# Designing a minibinder against a DUF6378 protein

The target is a DUF6378 domain-containing protein from Alphaproteobacteria.

Target sequence: MKAADFLSQVALIVRERGEVYGDPRANLGDTAARWSATLGHKVTPAQVCLCMVDLKMSRLKASPRHLDSLQDICGYISLLAEIVTD

Starting binder sequence: MEPITFEEFQELLQEAAEEADELIDEFGEEEAIERLEQRAEEEPDEEAREQLEAAVEAMRSFAGSFGSSDATFLAIIMFLAVARRIRRRRAQ

Predicted starting complex, target first:
Amino acid sequence: MKAADFLSQVALIVRERGEVYGDPRANLGDTAARWSATLGHKVTPAQVCLCMVDLKMSRLKASPRHLDSLQDICGYISLLAEIVTD
Amino acid sequence: MEPITFEEFQELLQEAAEEADELIDEFGEEEAIERLEQRAEEEPDEEAREQLEAAVEAMRSFAGSFGSSDATFLAIIMFLAVARRIRRRRAQ
């Protein structure tokens, strides 16, 4: 798969998730609230994105051809970019 | 529970993710969950057992709510992060 084709797939996934599963930023906020309550440490939605990227990098270290992890890293980075450019 | 820094949190998650990946690769997701539930039941310290049992309930809720392997992976990671934090506190 060419790099531009991969980026096009990620763009479609990000749009599809927003249409099917609801607002990704609201979901990040809910996750941040749950993590904060469970671990006794305040976690922001941007930090959730960073932690998810870190976790997906661990999956790639063990399984470097895992396409879902590659797509998810780009998805979380794009959501982080949306948060920090807002 | 005492607050930890974001950097300590990231370290716990990374270590937990490595352990989770090994458990899932060796046993599969369902048996990994069962083994972690048994670890919580076998914990001798009452306070630690209560924390681990709470993580078991959260783990089951994630697995049932999302229906995806990513959700299950995150749930297992959260349990292991709690368990690792308990072990770090004991070593101090």

All structures and binding outcomes described here are computed predictions, and none was measured in an experiment.

## Helix 1 and the N-terminal loop

The first mutant, L13F/Q14K in binder helix 1, is predicted to bind about as well as the starting sequence, which remains the working design. L13 rests against target C51, and the larger phenylalanine also reaches target W35 and L55. Next door, Q14 gives up its hydrogen bond to target S58, and the lysine only grazes target D54.

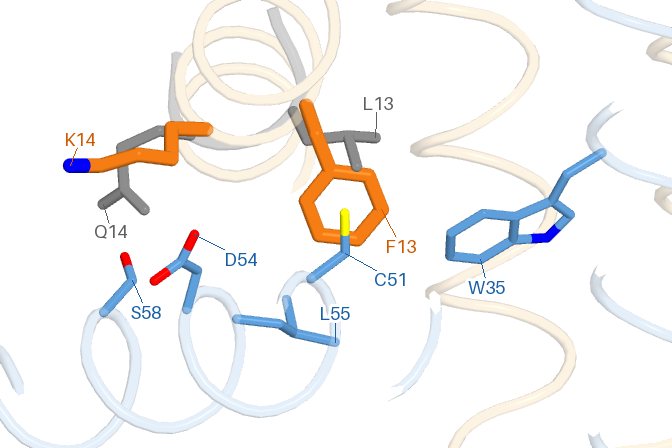
L13F/Q14K near target W35, C51, D54, L55 and S58, with old side chains in gray, new ones in orange and target residues in blue. The close-ups each come from a single predicted structure, whose polar contacts are dashed; the text goes by what most predictions agree on, which may be fewer bonds.

T5G, in the binder's N-terminal loop, makes no real difference to the calculation. Threonine and glycine both just brush target H41, which suggests that this side chain contributes little.

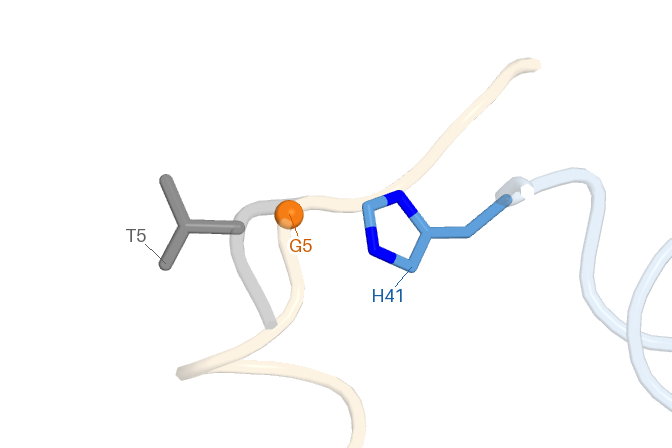
T5G beside target H41.

## The surface around target W35 and C51

M78L, in helix 4, has a neutral predicted effect and is not kept. The methionine lies against target W35. Leucine preserves the hydrophobic character, but the mutant cannot be placed reliably on the target, so whether it preserves the contact is unknown.

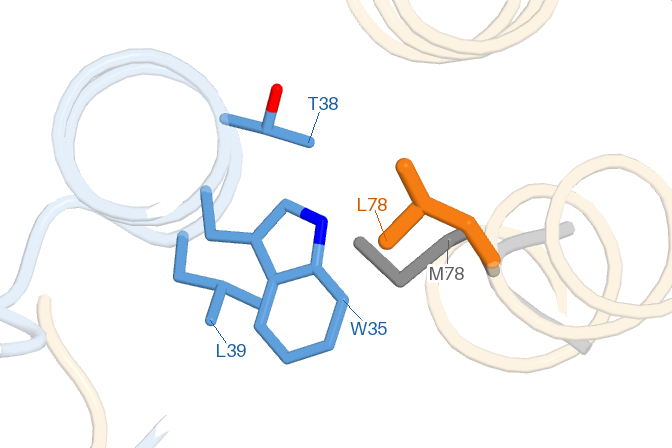
M78L with target W35, T38 and L39.

P3S/L13T, spanning the N-terminal loop and helix 1, is disfavored by the calculation. P3 hardly meets target G40, whereas L13 sits against target C51. A small, polar threonine may cover that surface poorly, but the mutant's binding geometry is uncertain and either substitution could be responsible.

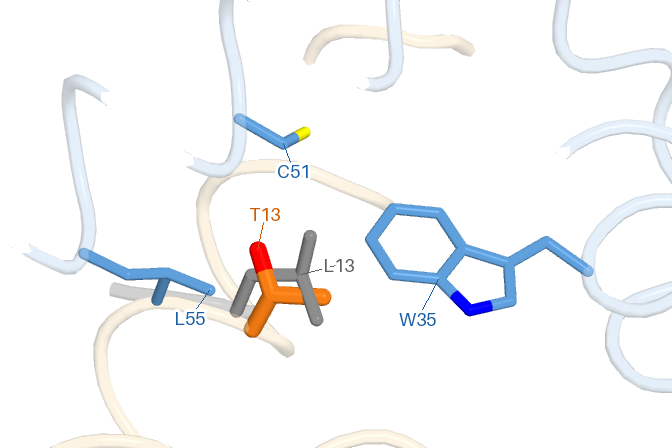
L13T with target W35, C51 and L55.

L13F on its own leaves predicted binding essentially unchanged, and the working design keeps its leucine. The ring meets target W35 and L55 in place of C51, and elsewhere binder S61 gains a hydrogen bond to target R34. New contacts in a model do not necessarily add up to a better design.

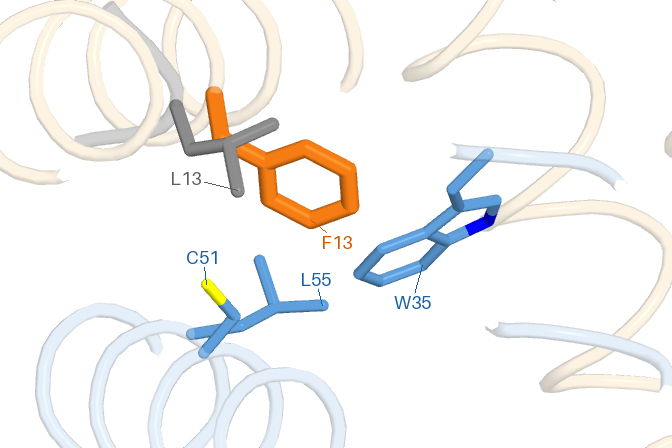
L13F among target W35, C51 and L55.

F6Q/Q14L/L74M, across helices 1 and 4, comes out level in the calculation. F6 lies against target Q47 and C51, while its glutamine replacement hydrogen-bonds to Q47 and leans on target L50. L14 cannot keep the hydrogen bond to target S58. M74 retains the leucine's contact with target M52 and extends to W35 and L55, so gains and losses may cancel.

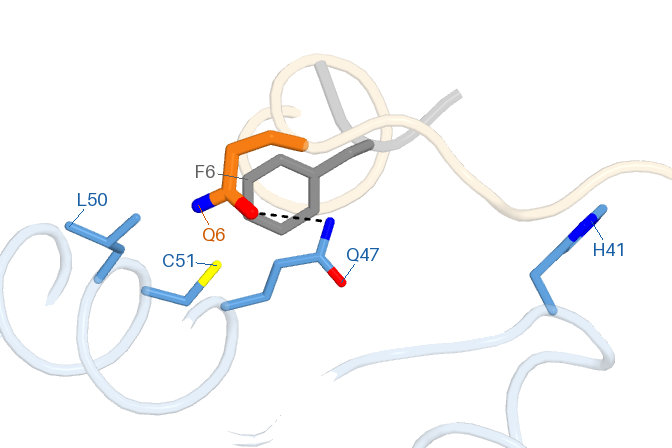
F6Q with target H41, Q47, L50 and C51.

## Target D54, K56 and their neighbors

For Q14D in helix 1, the predicted effect is negligible. The hydrogen bond to target S58 disappears, and the new carboxylate sits near the similarly charged target D54. Both changes would ordinarily be unwelcome, so position 14 seems to carry little of this interface.

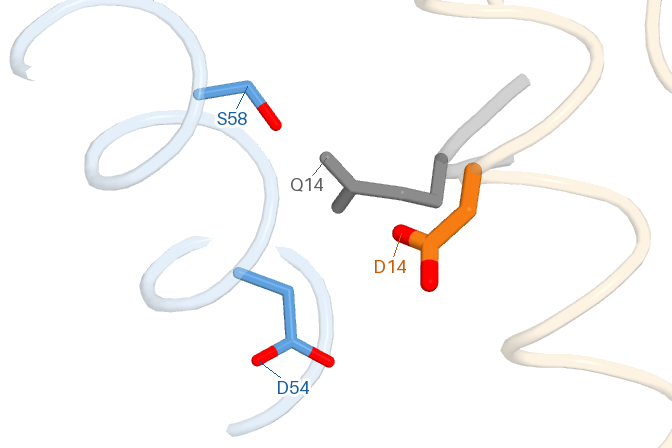
Q14D near target D54 and S58.

D70M, in helix 4, is predicted to impair binding. D70 forms a salt bridge with target K56, although it also lies close to the negative target D72. Methionine removes the attraction and the repulsion together, and no dependable arrangement of the complex emerges. A reasonable inference is that the salt bridge is worth more than the repulsion costs.

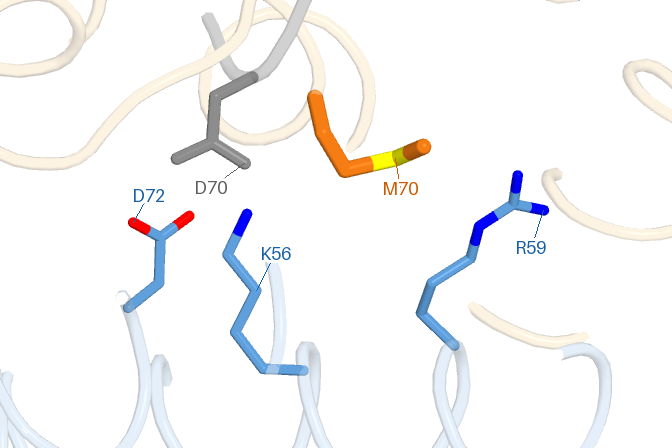
D70M with target K56, R59 and D72.

## Target L39, C51 and the surrounding patch

The helix 1 pair F9Y/Q14N has a negative predicted effect. F9 nestles among target W35, L39 and C51, a nonpolar setting where a tyrosine hydroxyl might lack room or a partner. Since Q14D lost the bond to target S58 without penalty, F9Y is the likelier cause. The pair does not isolate it, though, and the mutant's placement is unresolved.

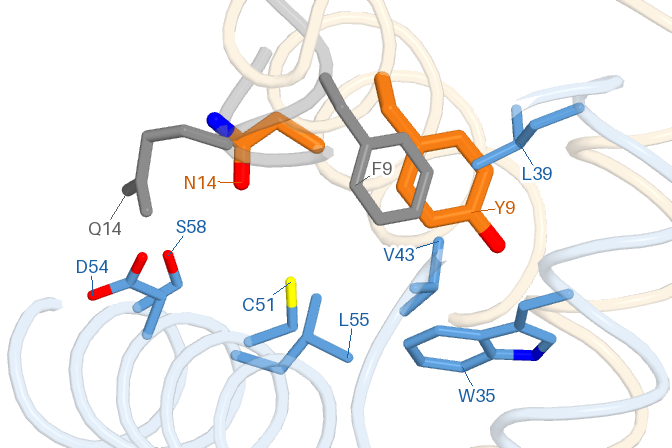
F9Y/Q14N with target W35, L39, C51, D54 and S58.

I4Y/Q10K, in the N-terminal loop and helix 1, is neither favored nor disfavored. K10 turns the glutamine's hydrogen bond with target D54 into a salt bridge. Meanwhile, the backbone hydrogen bond from I4 to target H41 is lost, and Y4 only skims target L39 and H41, perhaps offsetting the new charge pair.

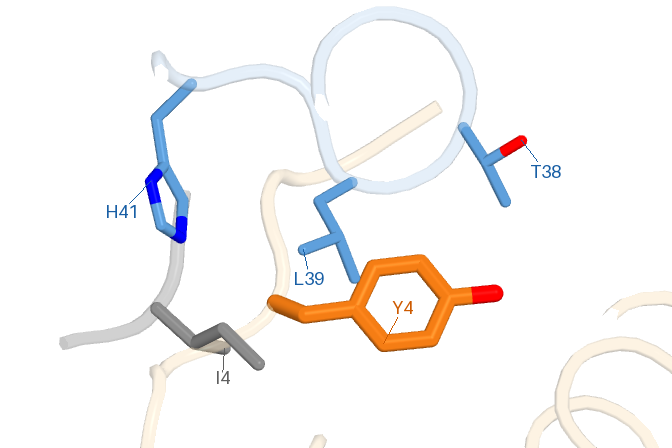
I4Y near target T38, L39 and H41.

With Q10F/L13F in helix 1, predicted binding stays about where it was. F10 trades the hydrogen bond to target D54 for packing along target L50, C51 and D54, while F13 adds target L55 to the existing C51 contact. The binder shifts on the target, and its Q14 loses the bond to target S58. The pair is not adopted here.

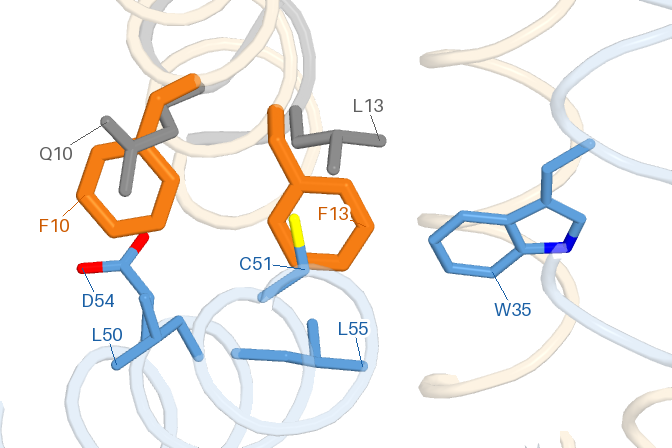
Q10F/L13F with target W35, L50, C51, D54 and L55.

F6S/M78Y, in helices 1 and 4, is disfavored. Serine is probably too small to replace the ring against target Q47 and C51, and a rigid tyrosine may fit less easily than methionine beside target W35. Either could explain the result, and the modelled complex is too uncertain to decide between them.

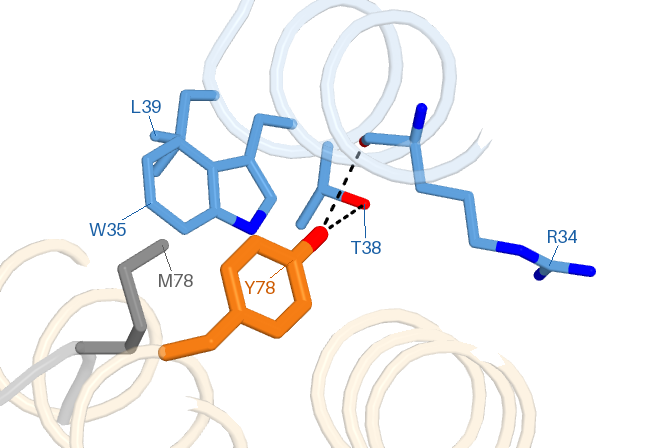
M78Y with target R34, W35, T38 and L39.

## Helix 1 and the target helix bearing R59

D21W/F73L, in helices 1 and 4, is predicted to improve binding and becomes the working design. Previously, target R59 formed a salt bridge with binder D21 and lay against binder F73. Now the tryptophan lies against the arginine, binder D25 takes over the salt bridge, and the smaller L73 lightly touches target K56.

An indole ring is a good partner for arginine, so the gain may come from giving R59 a broad aromatic neighbor while it keeps an acidic one. Elsewhere, binder F62 and D70 pick up target T31 and M52, respectively, and binder Q14 lets go of target S58. Neither substitution can be credited alone.

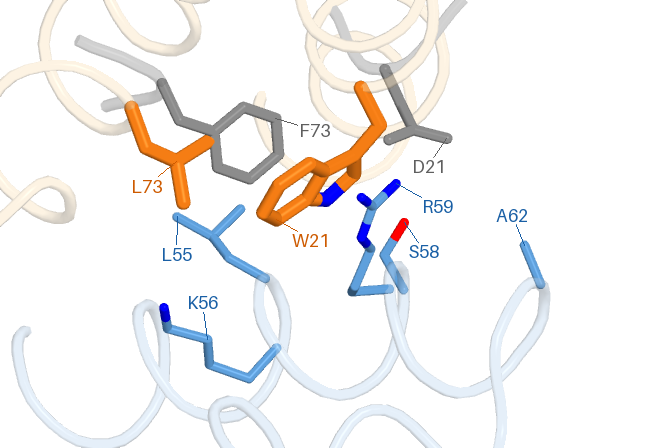
D21W/F73L with target L55, K56, S58 and R59.

On this background, Q14K produces no appreciable predicted change and is left out. Q14 now has no consistent partner on the target, and lysine makes only glancing contact with target D54. The opposite charges are close, but no salt bridge appears.

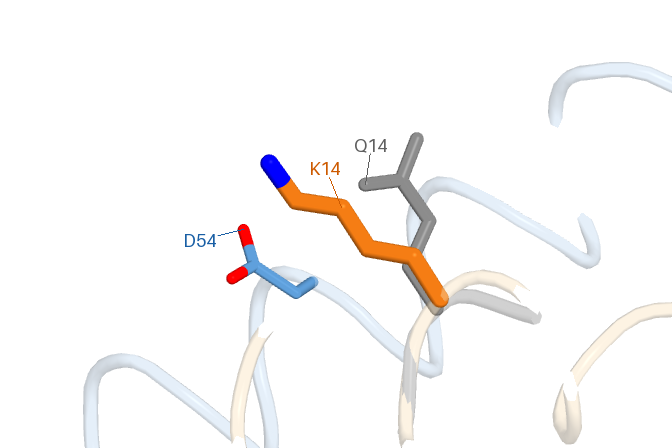
Q14K beside target D54.

F9E/E18Q, both in helix 1, is strongly disfavored by the calculation. E18 has no stable target contact to lose, but F9E puts a charge where a ring sat among target W35, L39 and C51. Burying a carboxylate there should be costly, making it the probable cause, although the mutant yields no trustworthy binding geometry to check.

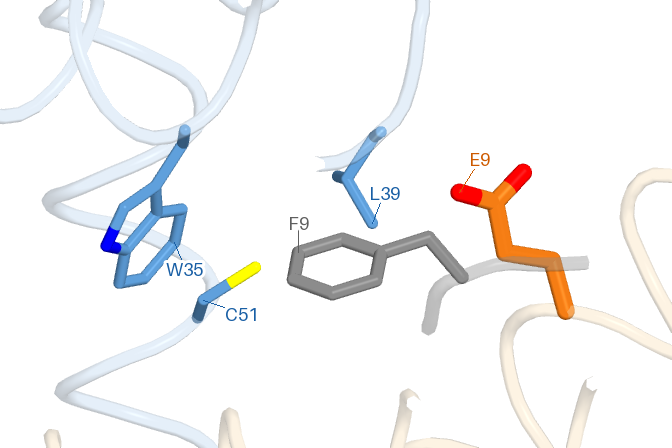
F9E overlaid on the working design's pose, with target W35, L39 and C51.

## Helix 3 and target T38

Q51F, in binder helix 3, has a positive predicted effect and is carried forward. The glutamine made no lasting contact with the target, while the phenylalanine settles against target T38. As the only substitution, it gets the credit, plausibly because the ring covers the threonine's methyl group and widens the nonpolar interface.

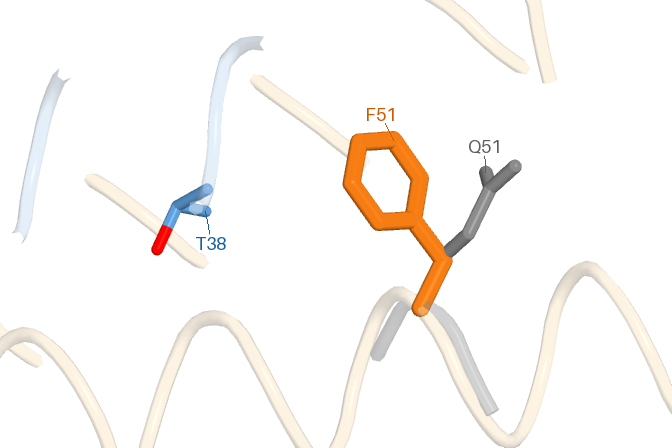
Q51F beside target T38.

## Helices 1 and 4 across the target face

Q10F/L13F/A71F is predicted to improve binding by a large margin, and all three join the working design. In helix 1, F10 presses against target C51 and D54, which Q10 by now only brushed. F13 adds target W35 to the leucine's contacts with C51 and L55. In helix 4, where A71 had no regular partner, F71 reaches target N27, L28 and M52.

The binder also shifts: its W21 gains target L55, its F62 gains target D30, and its F66 moves from target R17 and D72 to Y21. The larger rings probably fill space between the proteins. Because Q10F/L13F was neutral earlier, it is tempting to credit A71F, but the background has changed too, so the gain belongs to the combination.

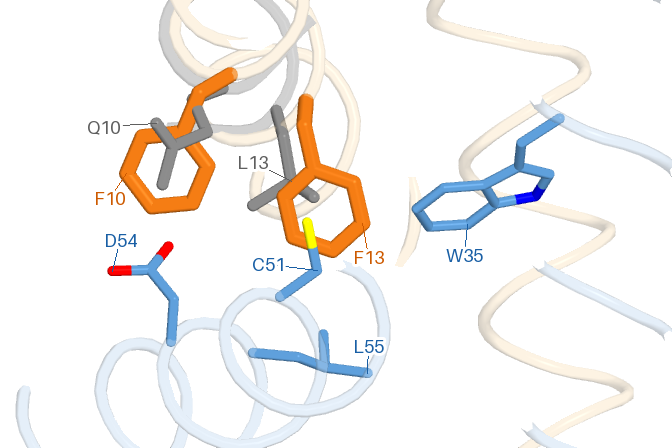
Q10F/L13F among target W35, C51, D54 and L55.

E18D/E50R, in helices 1 and 3, has a strongly negative predicted effect. Neither glutamate steadily contacts the target, and nor does the new arginine. D18 acquires a hydrogen bond to target S58, while binder W21 loses its own bond to that serine. This exchange does not readily explain so large a drop. The charge reversal might disturb the binder itself, but that is conjecture.

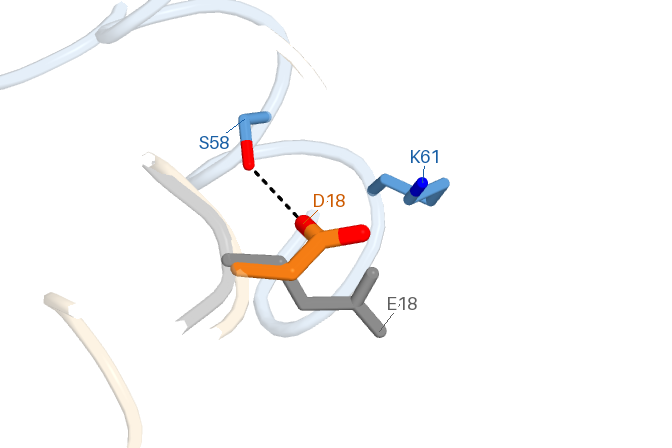
E18D near target S58 and K61.

Q14K, applied to helix 1 of the current working design, is predicted to impair binding. Glutamine and lysine both scarcely reach target D54, but binder D25 loses its salt bridge to target R59 and binder S68 its hydrogen bond to target N27. The same substitution was neutral before, so the cost appears to be indirect and dependent on the rest of the design.

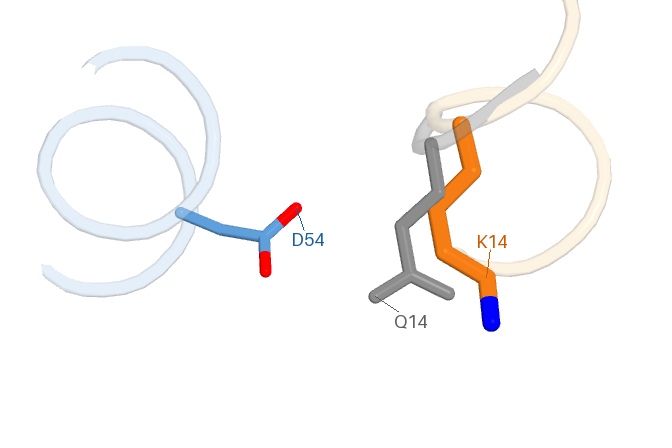
Q14K with target D54.

## The complete interface

The best design combines D21W/F73L, Q51F and Q10F/L13F/A71F. The calculation favors it far above the starting sequence and models its interface with confidence.

Final binder sequence: MEPITFEEFFELFQEAAEEAWELIDEFGEEEAIERLEQRAEEEPDEEAREFLEAAVEAMRSFAGSFGSSDFTLLAIIMFLAVARRIRRRRAQ

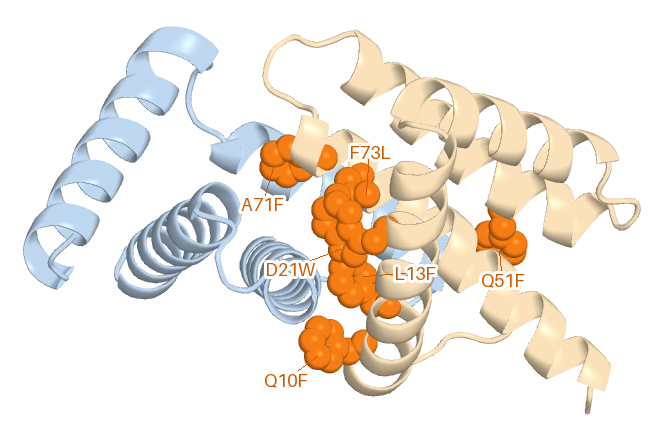
The whole final complex, with the target in pale blue, the binder in pale orange and side chains that differ from the start as orange spheres.

## What this target wants from a binder

The predictions favor broad hydrophobic coverage of target W35, L39, C51, M52 and L55. The binder supplies it with F6, F9, F10 and F13 on helix 1, and with L73, L74, I77 and M78 on helix 4. The favored designs also extend aromatic rings from previously unengaged positions: binder F51 onto target T38 and, as part of a combination, binder F71 onto target N27, L28 and M52.

Around that core, the models favor acidic partners for the target's basic residues. Binder D25 pairs with target R59, binder E57 with target R34, and binder D70 with target K56. The binder's W21 suits the boundary, lying against target L55 and R59 while hydrogen-bonding to S58.

The predictions argue against replacing the binder's D70 with a nonpolar residue, and against lysine at position 14 in the final background. With less certainty, because the substitutions came in pairs, they also discourage a hydroxyl or charge at binder position 9, small polar residues at 6 and 13, tyrosine at 78, and E18D/E50R.